# Mutations at an antibody interface with a VOC domain protein

The target is a VOC domain-containing protein from Actinomycetota, and the sequence used may be just one domain of it. Its site is largely helical, with neighbouring loops and a little strand, and mixes charged and hydrophobic side chains.

Target sequence: MFRIRHLTFDCGDPGALADFWCAALGYRRTELGDQHVAEAIPPEGVQAPALLFIKVPEPKTAKNRLHVDLAVADRDAVVQRMLDLGATKVGEYDEWGTQWVTLRDLEGNEVCVAQDPRFSEG

Starting antibody Fv: VH: EVQLVESGGGLVQPDGSLRLSCAVSGYTFTKVLPLNWIRQAPGKGLEWVASVYYNGRTNYNPSVKGRITISRDDSKNTFYLQMNSLRAEDTAVYYCARNQLIDLVVVIAVWGQGTLVTVSS VL: DIQLTQSPSSLSASVGDRVTITCRASQSLSPSQTRYFNWYQQKPGKAPKLLIYAASSLQSGVPSRFSGSGSGTDFTLTISSLQPEDFATYYCQQRYLQRDTFGQGTKVEIK

This is the structural model for those sequences.
């Protein structure tokens, strides 16, 4: 039996990228951190991997071959918030019975955001 | 407390240039929250001018695009509004403002006291 | 872009009056867009102050006589019992596609 402990981002600015994801998803920073590393954990009661951010000298040079797909309670709200935090929009898609928006985070990492059908909105 | 202080306003001739500064001080959540300039012509309402994001991305009101540039210098905790080719309609009090995250909403919540720019011959 | 039109442009009222200000968006806002609809108060010579965020949520430190409501195209700011310090100009504001738009303002004056 196992679990995914961290989704780890190699990045140029661990603190800024961690702050972006915390503000976007409601994650919170842990005490772990300096100029080379940052960690964020999900809100209390949410079962999701922690995020780890590690400073590396290499820039992103190509599309990620692994990316994060978010299933969220309110897609348009999360997309709007990510854009307000400096994300860029790649596109909107409606394929395979699923609608989602693809964004790039502050370091250019692709992320997809879709409405989770299990979060019924009143 | 986050505080914003504008400077650089004054009298300028038409077609002139002016650079406004906004110093950001106090405790702050994070530098990834947007920074904004909003203006108010005498006796008129509020008009959003521009926003700048952490990664240098900018957004402008179409009415000022091409003449006005927003920028930031995080090492100095300062952001700027460069205004060129100034016109009489650019006469206004210019406010710098910062968004805050409140209940997962990114909303303009902290304002400076404003600096007056007067474009007059 | 979304345009915001406030009504009335100005009004005169007495202390204790119930005051209602409306703001109409040029197109219908979704529930998620409504989360970016806000109200501001501005007193003469002062910077604006956030009153209501997300259409109906009261900002910390704002008296409970202020309330916001609305959805779609029509939004309302209500002051249930006007106080002397409430004579000011009120602005609605919305963020859409990373652009901020303000209504033209409603000036509330003493009668």
């Amino acid at each position: 039996m196992f679990r995914i402990r961290h989704l780890t981002f190699d990045c140029g600015d661990p603190g800024a990228l961690a702050d972006f994801w915390c503000a976007a998803l409601g994650y919170r920073r842990t005490e772990l951190g300096d100029q080379h590393v940052a960690e964020a954990i999900p809100p209390e009661g949410v079962q999701a991997p922690a995020l780890l951010f590690i400073k590396v000298p290499e820039p992103k040079t190509a599309k990620n071959r692994l990316h994060v797909d978010l299933a969220v309670a309110d897609r348009d709200a999360v997309v709007q918030r990510m854009l307000d935090l400096g994300a860029t929009k790649v596109g909107e898609y409606d394929e395979w019975g699923t609608q989602w928006v693809t964004l790039r985070d502050l370091e250019g990492n692709e992320v997809c955001v879709a409405q989770d059908p299990r979060f019924s909105e009143g | 407390e986050v505080q914003l202080v504008e400077s650089g306003g004054g009298l300028v001739q038409p077609d002139g240039s002016l650079r406004l500064s906004c110093a950001v001080s106090g405790y702050t959540f994070t530098k990834v929250l947007p920074l904004n300039w909003i203006r108010q012509a005498p006796g008129k309402g509020l008009e959003w001018v521009a926003s700048v994001y952490y990664n240098g991305r900018t957004n402008y009101n179409p009415s000022v695009k091409g003449r006005i540039t927003i920028s930031r210098d995080d090492s100095k905790n300062t952001f700027y509004l460069q205004m060129n080719s100034l016109r009489a309609e650019d006469t206004a009090v210019y406010y710098c403002a910062r968004n805050q995250l409140i209940d997962l909403v990114v909303v303009i919540a902290v304002w400076g006291q404003g600096t007056l720019v007067t474009v007059s011959s | 872009d979304i345009q915001l039109t406030q009504s009335p442009s100005s009004l005169s009222a007495s202390v204790g009056d119930r005051v209602t200000i409306t703001c109409r968006a040029s197109q219908s806002l979704s529930p998620s867009q409504t989360r970016y609809f806000n109200w501001y108060q501005q007193k003469p010579g002062k910077a604006p102050k956030l009153l209501i965020y997300a259409a109906s949520s009261l900002q910390s430190g704002v008296p409970s006589r202020f309330s916001g409501s609305g959805s779609g195209t029509d939004f309302t700011l209500t002051i249930s019992s006007l106080q002397p310090e409430d004579f000011a100009t009120y602005y609605c504001q919305q963020r859409y596609l990373q652009r901020d738009t303000f209504g033209q303002g409603t000036k509330v004056e003493i009668k």

Antibody residues carry H: or L: for the heavy or light chain and are numbered sequentially along each; target residues have no prefix. Each mutant is compared with the parent, the best design so far. All structures and binding effects are model predictions, which experiments might not reproduce.

## 1. H:Pro34Gln/H:Leu104Ser

This mutant is predicted to bind far more weakly. In the parent, H:Leu104 lies against Arg81 and hydrogen-bonds to it through its backbone, while H:Pro34 only grazes Asp84. The mutant cannot be placed reliably, so lost packing and altered loop shape remain conjectures.

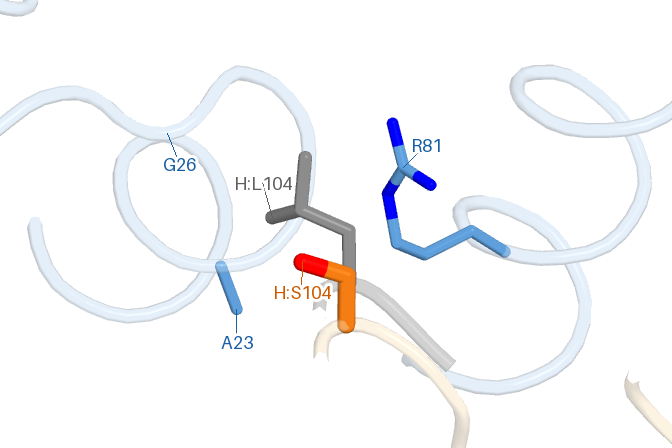
H:Leu104Ser near Ala23, Gly26 and Arg81, with the old side chain gray, the new one orange and target residues blue. Dashes in these pictures mark polar contacts in a single prediction; only those that persist from model to model count as bonds in the text.

## 2. H:Leu101Tyr/L:Arg35Tyr

Predicted binding is weaker. H:Tyr101 keeps the Ala23 contact and adds a hydrogen bond to its backbone, while L:Tyr35 meets Ala77 and removes a positive charge near Arg81. Elsewhere, L:Gln98 gains a hydrogen bond to Asp84 and H:Tyr53 leaves Gly86. These mostly favorable-looking changes do not explain the decline.

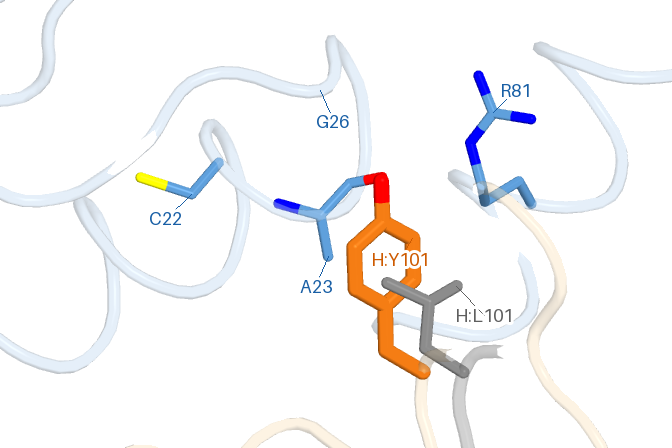
H:Leu101Tyr beside Cys22, Ala23, Gly26 and Arg81.

## 3. H:Tyr54Leu/H:Leu101Phe

The pair is predicted to weaken binding greatly. H:Leu54 still touches Ala16 but has no hydroxyl to hydrogen-bond with Asp13. H:Phe101 reaches Arg81 as well as Ala23, yet H:Thr30 loses Asp19 and H:Val32 loses Ala16, suggesting a looser hold on this acidic region.

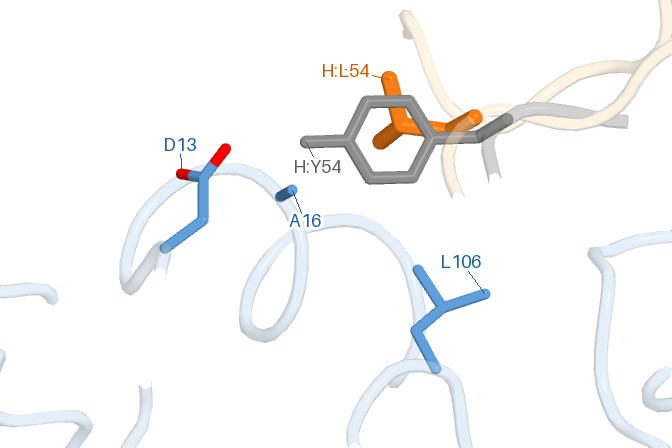
H:Tyr54Leu with Asp13, Ala16 and Leu106.

## 4. H:Leu104Phe/L:Ser32Glu/L:Arg95Lys

By the model, this mutant is less likely to bind. H:Phe104 retains Arg81 and adds Gly26, and L:Lys95 preserves the Asp84 salt bridge. L:Glu32 brings negative charge near Asp74 and Asp76, while H:Thr30 loses its hydrogen bond to Asp19. No individual mutation can be blamed.

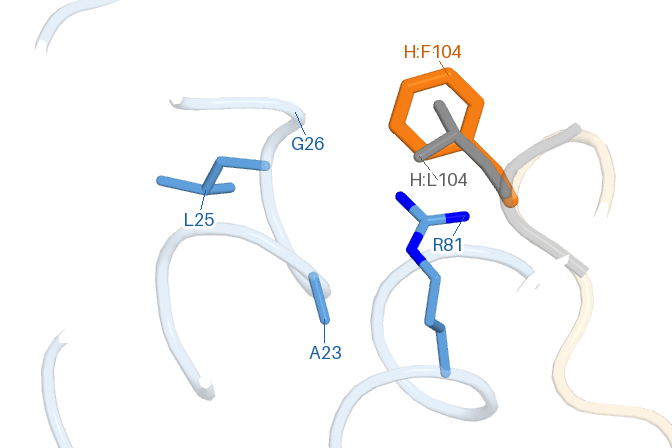
H:Leu104Phe among Ala23, Leu25, Gly26 and Arg81.

## 5. H:Tyr54Val/H:Asn55Gly/H:Leu104Phe

Predicted binding is about the same. H:Val54 trades Asp13 and Ala16 for Leu106, H:Gly55 gives up Gly86 and Leu106, and H:Thr30 leaves Asp19. New packing of H:Phe104 against Gly26 and H:Leu101 against Arg81 may compensate. The parent is retained.

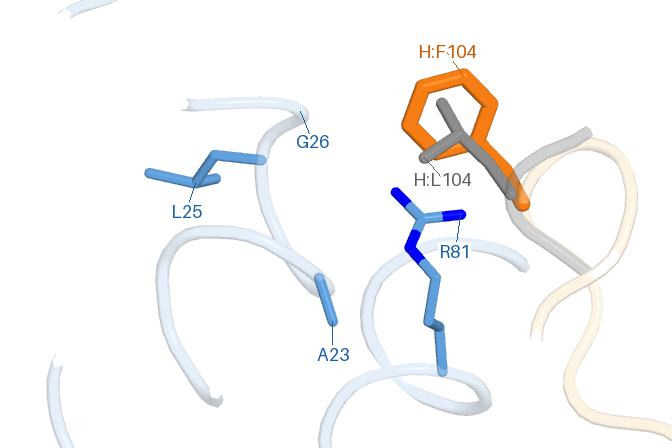
H:Leu104Phe with Ala23, Leu25, Gly26 and Arg81.

## 6. H:Val32Pro/H:Val106Leu

These mutations are predicted to weaken binding. H:Pro32 exchanges Ala16 for Phe20, and H:Leu106 adds Arg81 to its contacts with Asp84 and Leu85. H:Thr30 separates from Asp19 and H:Tyr53 from Gly86, losses that may outweigh the added packing.

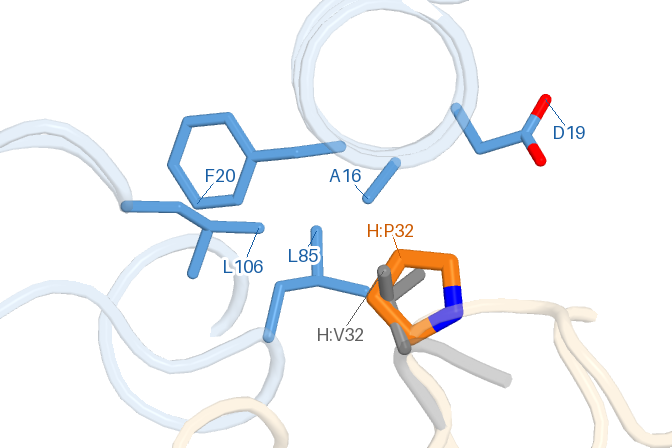
H:Val32Pro near Ala16, Asp19 and Phe20.

## 7. H:Thr30Lys/H:Val32Leu/L:Ser32Lys

Much weaker binding is predicted. H:Lys30 loses threonine's hydrogen bond and scarcely reaches Asp19, while H:Leu32 shifts from Ala16 toward Phe20 and Leu106, which H:Asn55 no longer contacts. Salt bridges from L:Lys32 to Asp74 and Asp76 are apparently insufficient to rescue the combination.

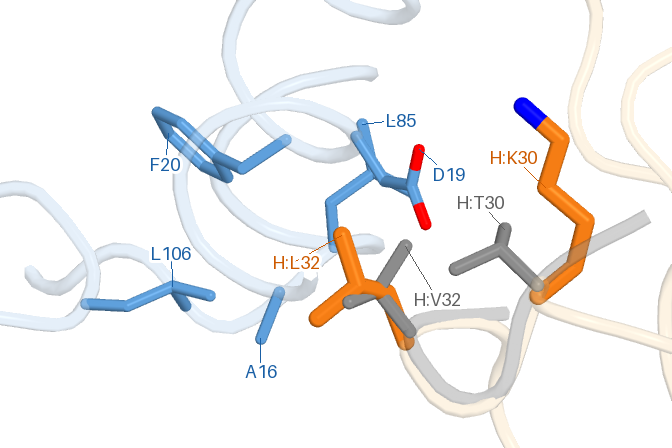
H:Val32Leu/H:Thr30Lys with Ala16, Asp19, Phe20 and Leu106.

## 8. H:Thr30Gly/H:Pro34Ala/H:Tyr54Asn

The model finds this mutant far less likely to bind. It replaces the side chains that hydrogen-bond to Asp19 and Asp13, and introducing glycine while removing proline may loosen the first heavy-chain loop. No dependable bound structure is available to check this.

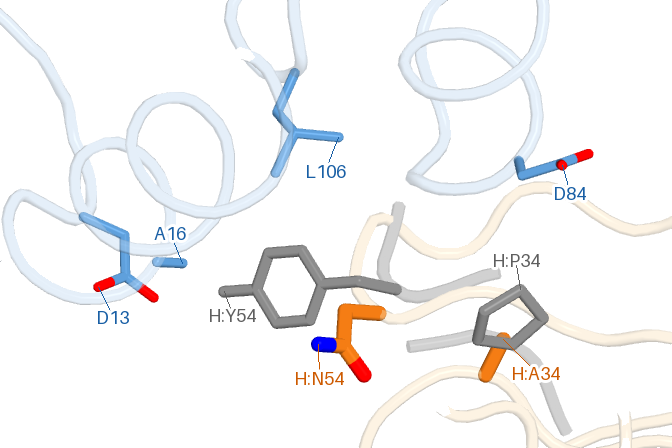
H:Tyr54Asn/H:Pro34Ala laid onto the parent's pose, with Asp13, Ala16, Asp84 and Leu106.

## 9. H:Arg57Asn/H:Leu101Asp/L:Arg95Tyr

Predicted binding is far weaker. In the parent, H:Arg57 hydrogen-bonds to the backbone of Gly86 and Ala87, H:Leu101 covers Ala23, and L:Arg95 pairs with Asp84. The mutant's placement is uncertain, but its more negative charge plausibly suits this aspartate-rich site poorly.

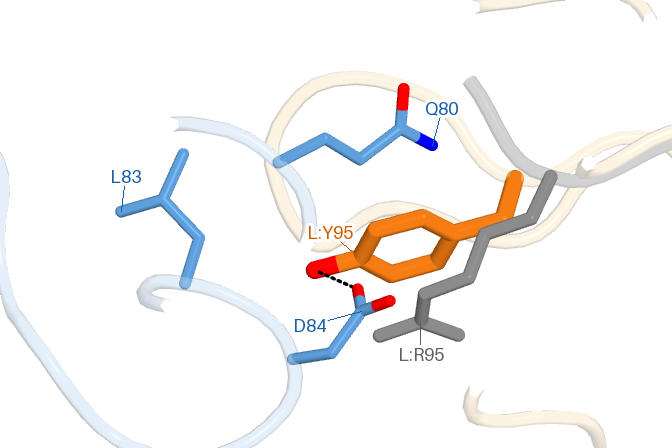
L:Arg95Tyr beside Gln80, Leu83 and Asp84.

## 10. H:Lys31Pro/H:Asn55Gly/H:Val105Thr

These mutations leave predicted binding essentially unchanged and are not kept. H:31 and H:105 make no persistent contact before or after. H:Gly55 loses Gly86 and Leu106, and H:Thr30 its hydrogen bond to Asp19, so these interactions appear dispensable here.

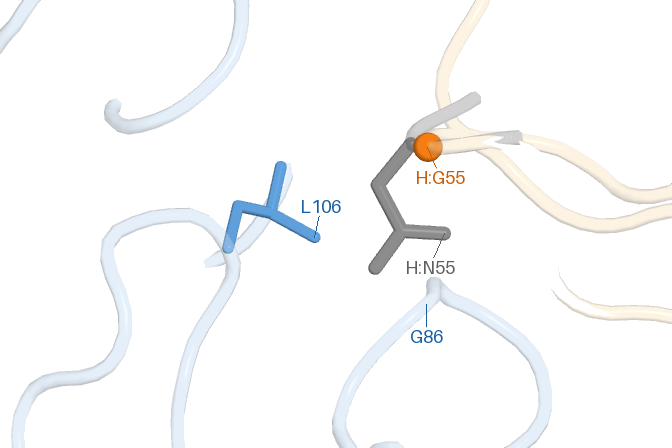
H:Asn55Gly next to Gly86 and Leu106.

## 11. H:Leu33Asn/L:Leu97Phe

This mutant is predicted to bind more weakly. Old and new residues alike only brush the target, H:33 at Leu85 and L:97 at Gln80. Elsewhere, hydrogen bonds to Asp74 and Asp84 appear and L:Ser32 leaves Ala77. The contacts offer no clear explanation.

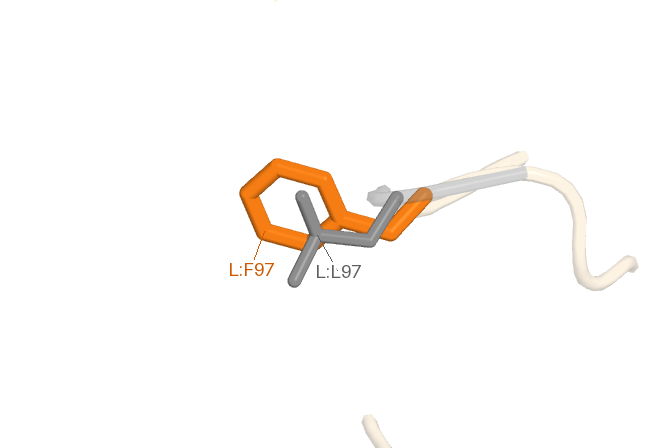
L:Leu97Phe, with no target residue close enough to draw.

## 12. H:Pro34Tyr/L:Gln98Met

Binding is far less likely, by the model. The parent's L:Gln98 rests on Leu83, but the mutant has no trustworthy pose for comparison. Every mutant replacing H:Pro34 shares this result, suggesting that proline supports the loop's shape, although it is never changed alone.

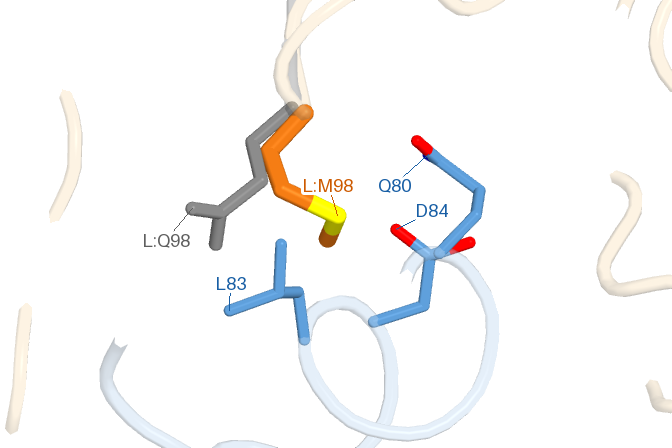
L:Gln98Met laid onto the parent's pose, with Gln80, Leu83 and Asp84.

## 13. H:Asn55Lys/L:Tyr36Arg

The pair is predicted to strengthen binding, and this mutant becomes the parent. L:Arg36 keeps tyrosine's packing against Gln80, adding a hydrogen bond to it and a salt bridge to Asp84, while L:Arg35 no longer sits near Arg81. H:Lys55 loses the Gly86 hydrogen bond and only skims Leu106. Arginine's charged, hydrogen-donating tip is a plausible but unisolated source of the gain.

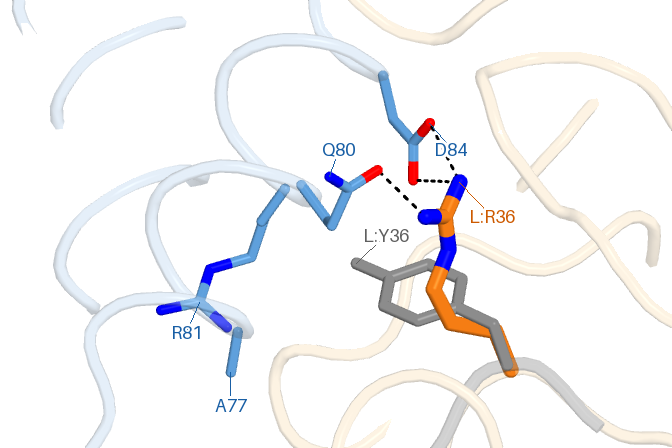
L:Tyr36Arg with Ala77, Gln80, Arg81 and Asp84.

## 14. H:Val32Ile/H:Leu33Phe/L:Ser32Glu

This mutant is predicted to bind more tightly and is carried forward. H:Ile32 keeps valine's contacts with Ala16, Asp19, Phe20 and Leu106, and H:Phe33 settles against Leu85, which leucine hardly reaches. L:Glu32 adds Gln80 to Asp76 and Ala77. Fuller packing may outweigh both glutamate's proximity to Asp74 and the lost salt bridge between L:Arg95 and Asp84.

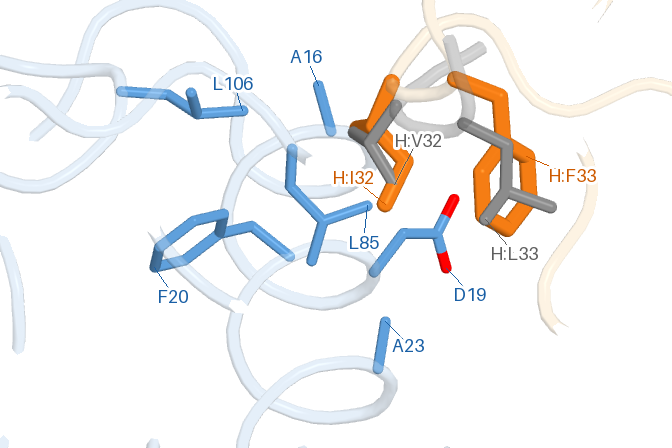
H:Val32Ile/H:Leu33Phe among Ala16, Asp19, Phe20, Leu85 and Leu106.

## 15. L:Glu32Ser/L:Arg36Tyr

These reversions are predicted to weaken binding, so the parent stands. L:Ser32 loses Ala77 and Gln80, and L:Tyr36 touches Gln80 but cannot form arginine's salt bridge with Asp84. L:Arg95 regains its own bridge to Asp84, seemingly without making up the difference.

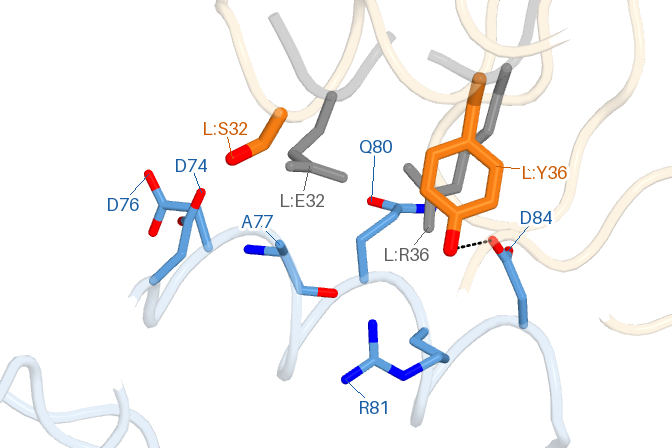
L:Glu32Ser/L:Arg36Tyr near Asp74, Asp76, Ala77, Gln80 and Asp84.

## 16. H:Thr30Ser/H:Lys55Asn/H:Arg57Gln

Predicted binding is stronger, making this the new parent. H:Ser30 keeps the hydrogen bond to Asp19 and now also packs against it. H:Asn55 exchanges lysine's salt bridge with Glu107 for a Gly86 backbone hydrogen bond and contact with Leu106. H:Gln57 still bonds to Gly86 but leaves Thr88, and H:Ile32 gains Leu85. Together, the smaller neutral side chains may allow a closer fit.

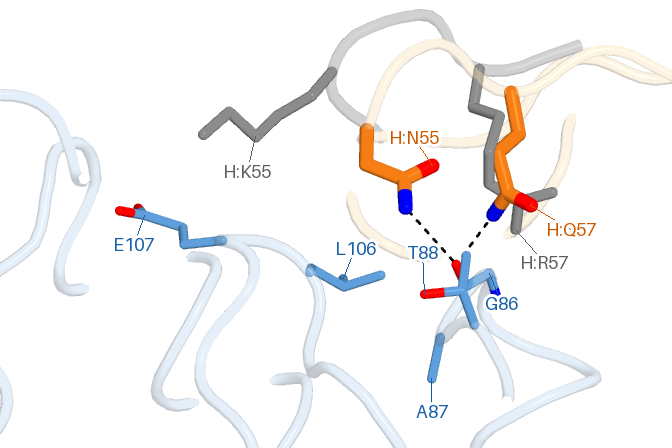
H:Arg57Gln/H:Lys55Asn beside Gly86, Thr88, Leu106 and Glu107.

## 17. H:Ile32Val/L:Glu32Ser

The mutant is predicted to bind more weakly and is set aside. H:Val32 loses Ala16, Leu85 and Leu106, while L:Ser32 retains only Asp76. L:Arg36 also packs less against Asp84, though L:Arg95 recovers its salt bridge there. The shorter side chains probably fill the interface less well, but their effects cannot be separated.

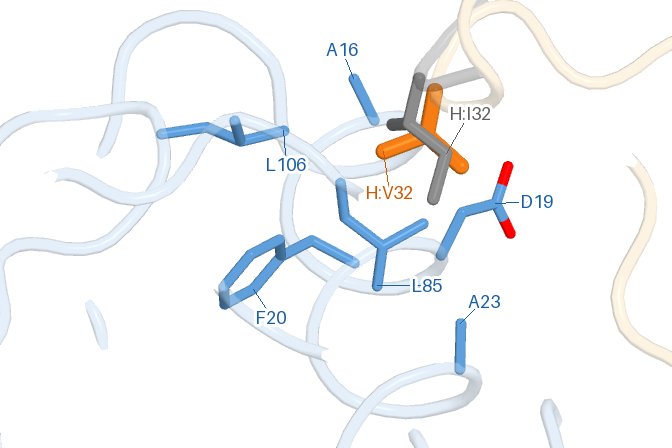
H:Ile32Val with Ala16, Asp19, Phe20, Leu85 and Leu106.

## The resulting design and what the target favors

Mutant 16 is the best overall and is predicted to bind far more tightly than the starting design. It carries H:Thr30Ser/H:Val32Ile/H:Leu33Phe/H:Arg57Gln/L:Ser32Glu/L:Tyr36Arg.

Final sequences: VH: EVQLVESGGGLVQPDGSLRLSCAVSGYTFSKIFPLNWIRQAPGKGLEWVASVYYNGQTNYNPSVKGRITISRDDSKNTFYLQMNSLRAEDTAVYYCARNQLIDLVVVIAVWGQGTLVTVSS VL: DIQLTQSPSSLSASVGDRVTITCRASQSLSPEQTRRFNWYQQKPGKAPKLLIYAASSLQSGVPSRFSGSGSGTDFTLTISSLQPEDFATYYCQQRYLQRDTFGQGTKVEIK

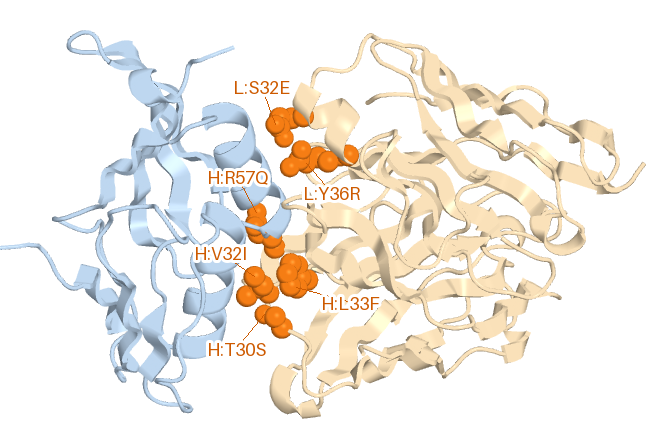
The final complex, with the target pale blue, the antibody pale orange and side chains that differ from the start as orange spheres.

Because mutations always come in groups, preferences at individual positions are inferences. The predictions favor hydrophobic coverage of Ala16, Phe20, Leu85 and Leu106, with isoleucine at H:32 and phenylalanine at H:33, supported by H:Tyr53. H:Leu101, H:Leu104 and H:Val106 extend the packing across Ala23, Arg81 and Asp84.

Around this core, they favor neutral hydrogen-bonding side chains: serine at H:30 for Asp19, tyrosine at H:54 for Asp13, and amides at H:55 and H:57 for the Gly86 backbone, although H:54 and H:55 tolerate change in some combinations. On the light chain, they favor arginine at L:36 facing Gln80 and Asp84. Glutamate at L:32 fits the final design despite nearby Asp74, but also occurs in a mutant with weaker predicted binding.

The predictions argue against combinations that replace H:Pro34, put proline or leucine at H:32, or introduce small polar residues at H:33, H:101 or H:104. Mutants with aromatic residues at H:101 also fare worse, and added salt bridges or hydrogen bonds do not by themselves ensure stronger predicted binding.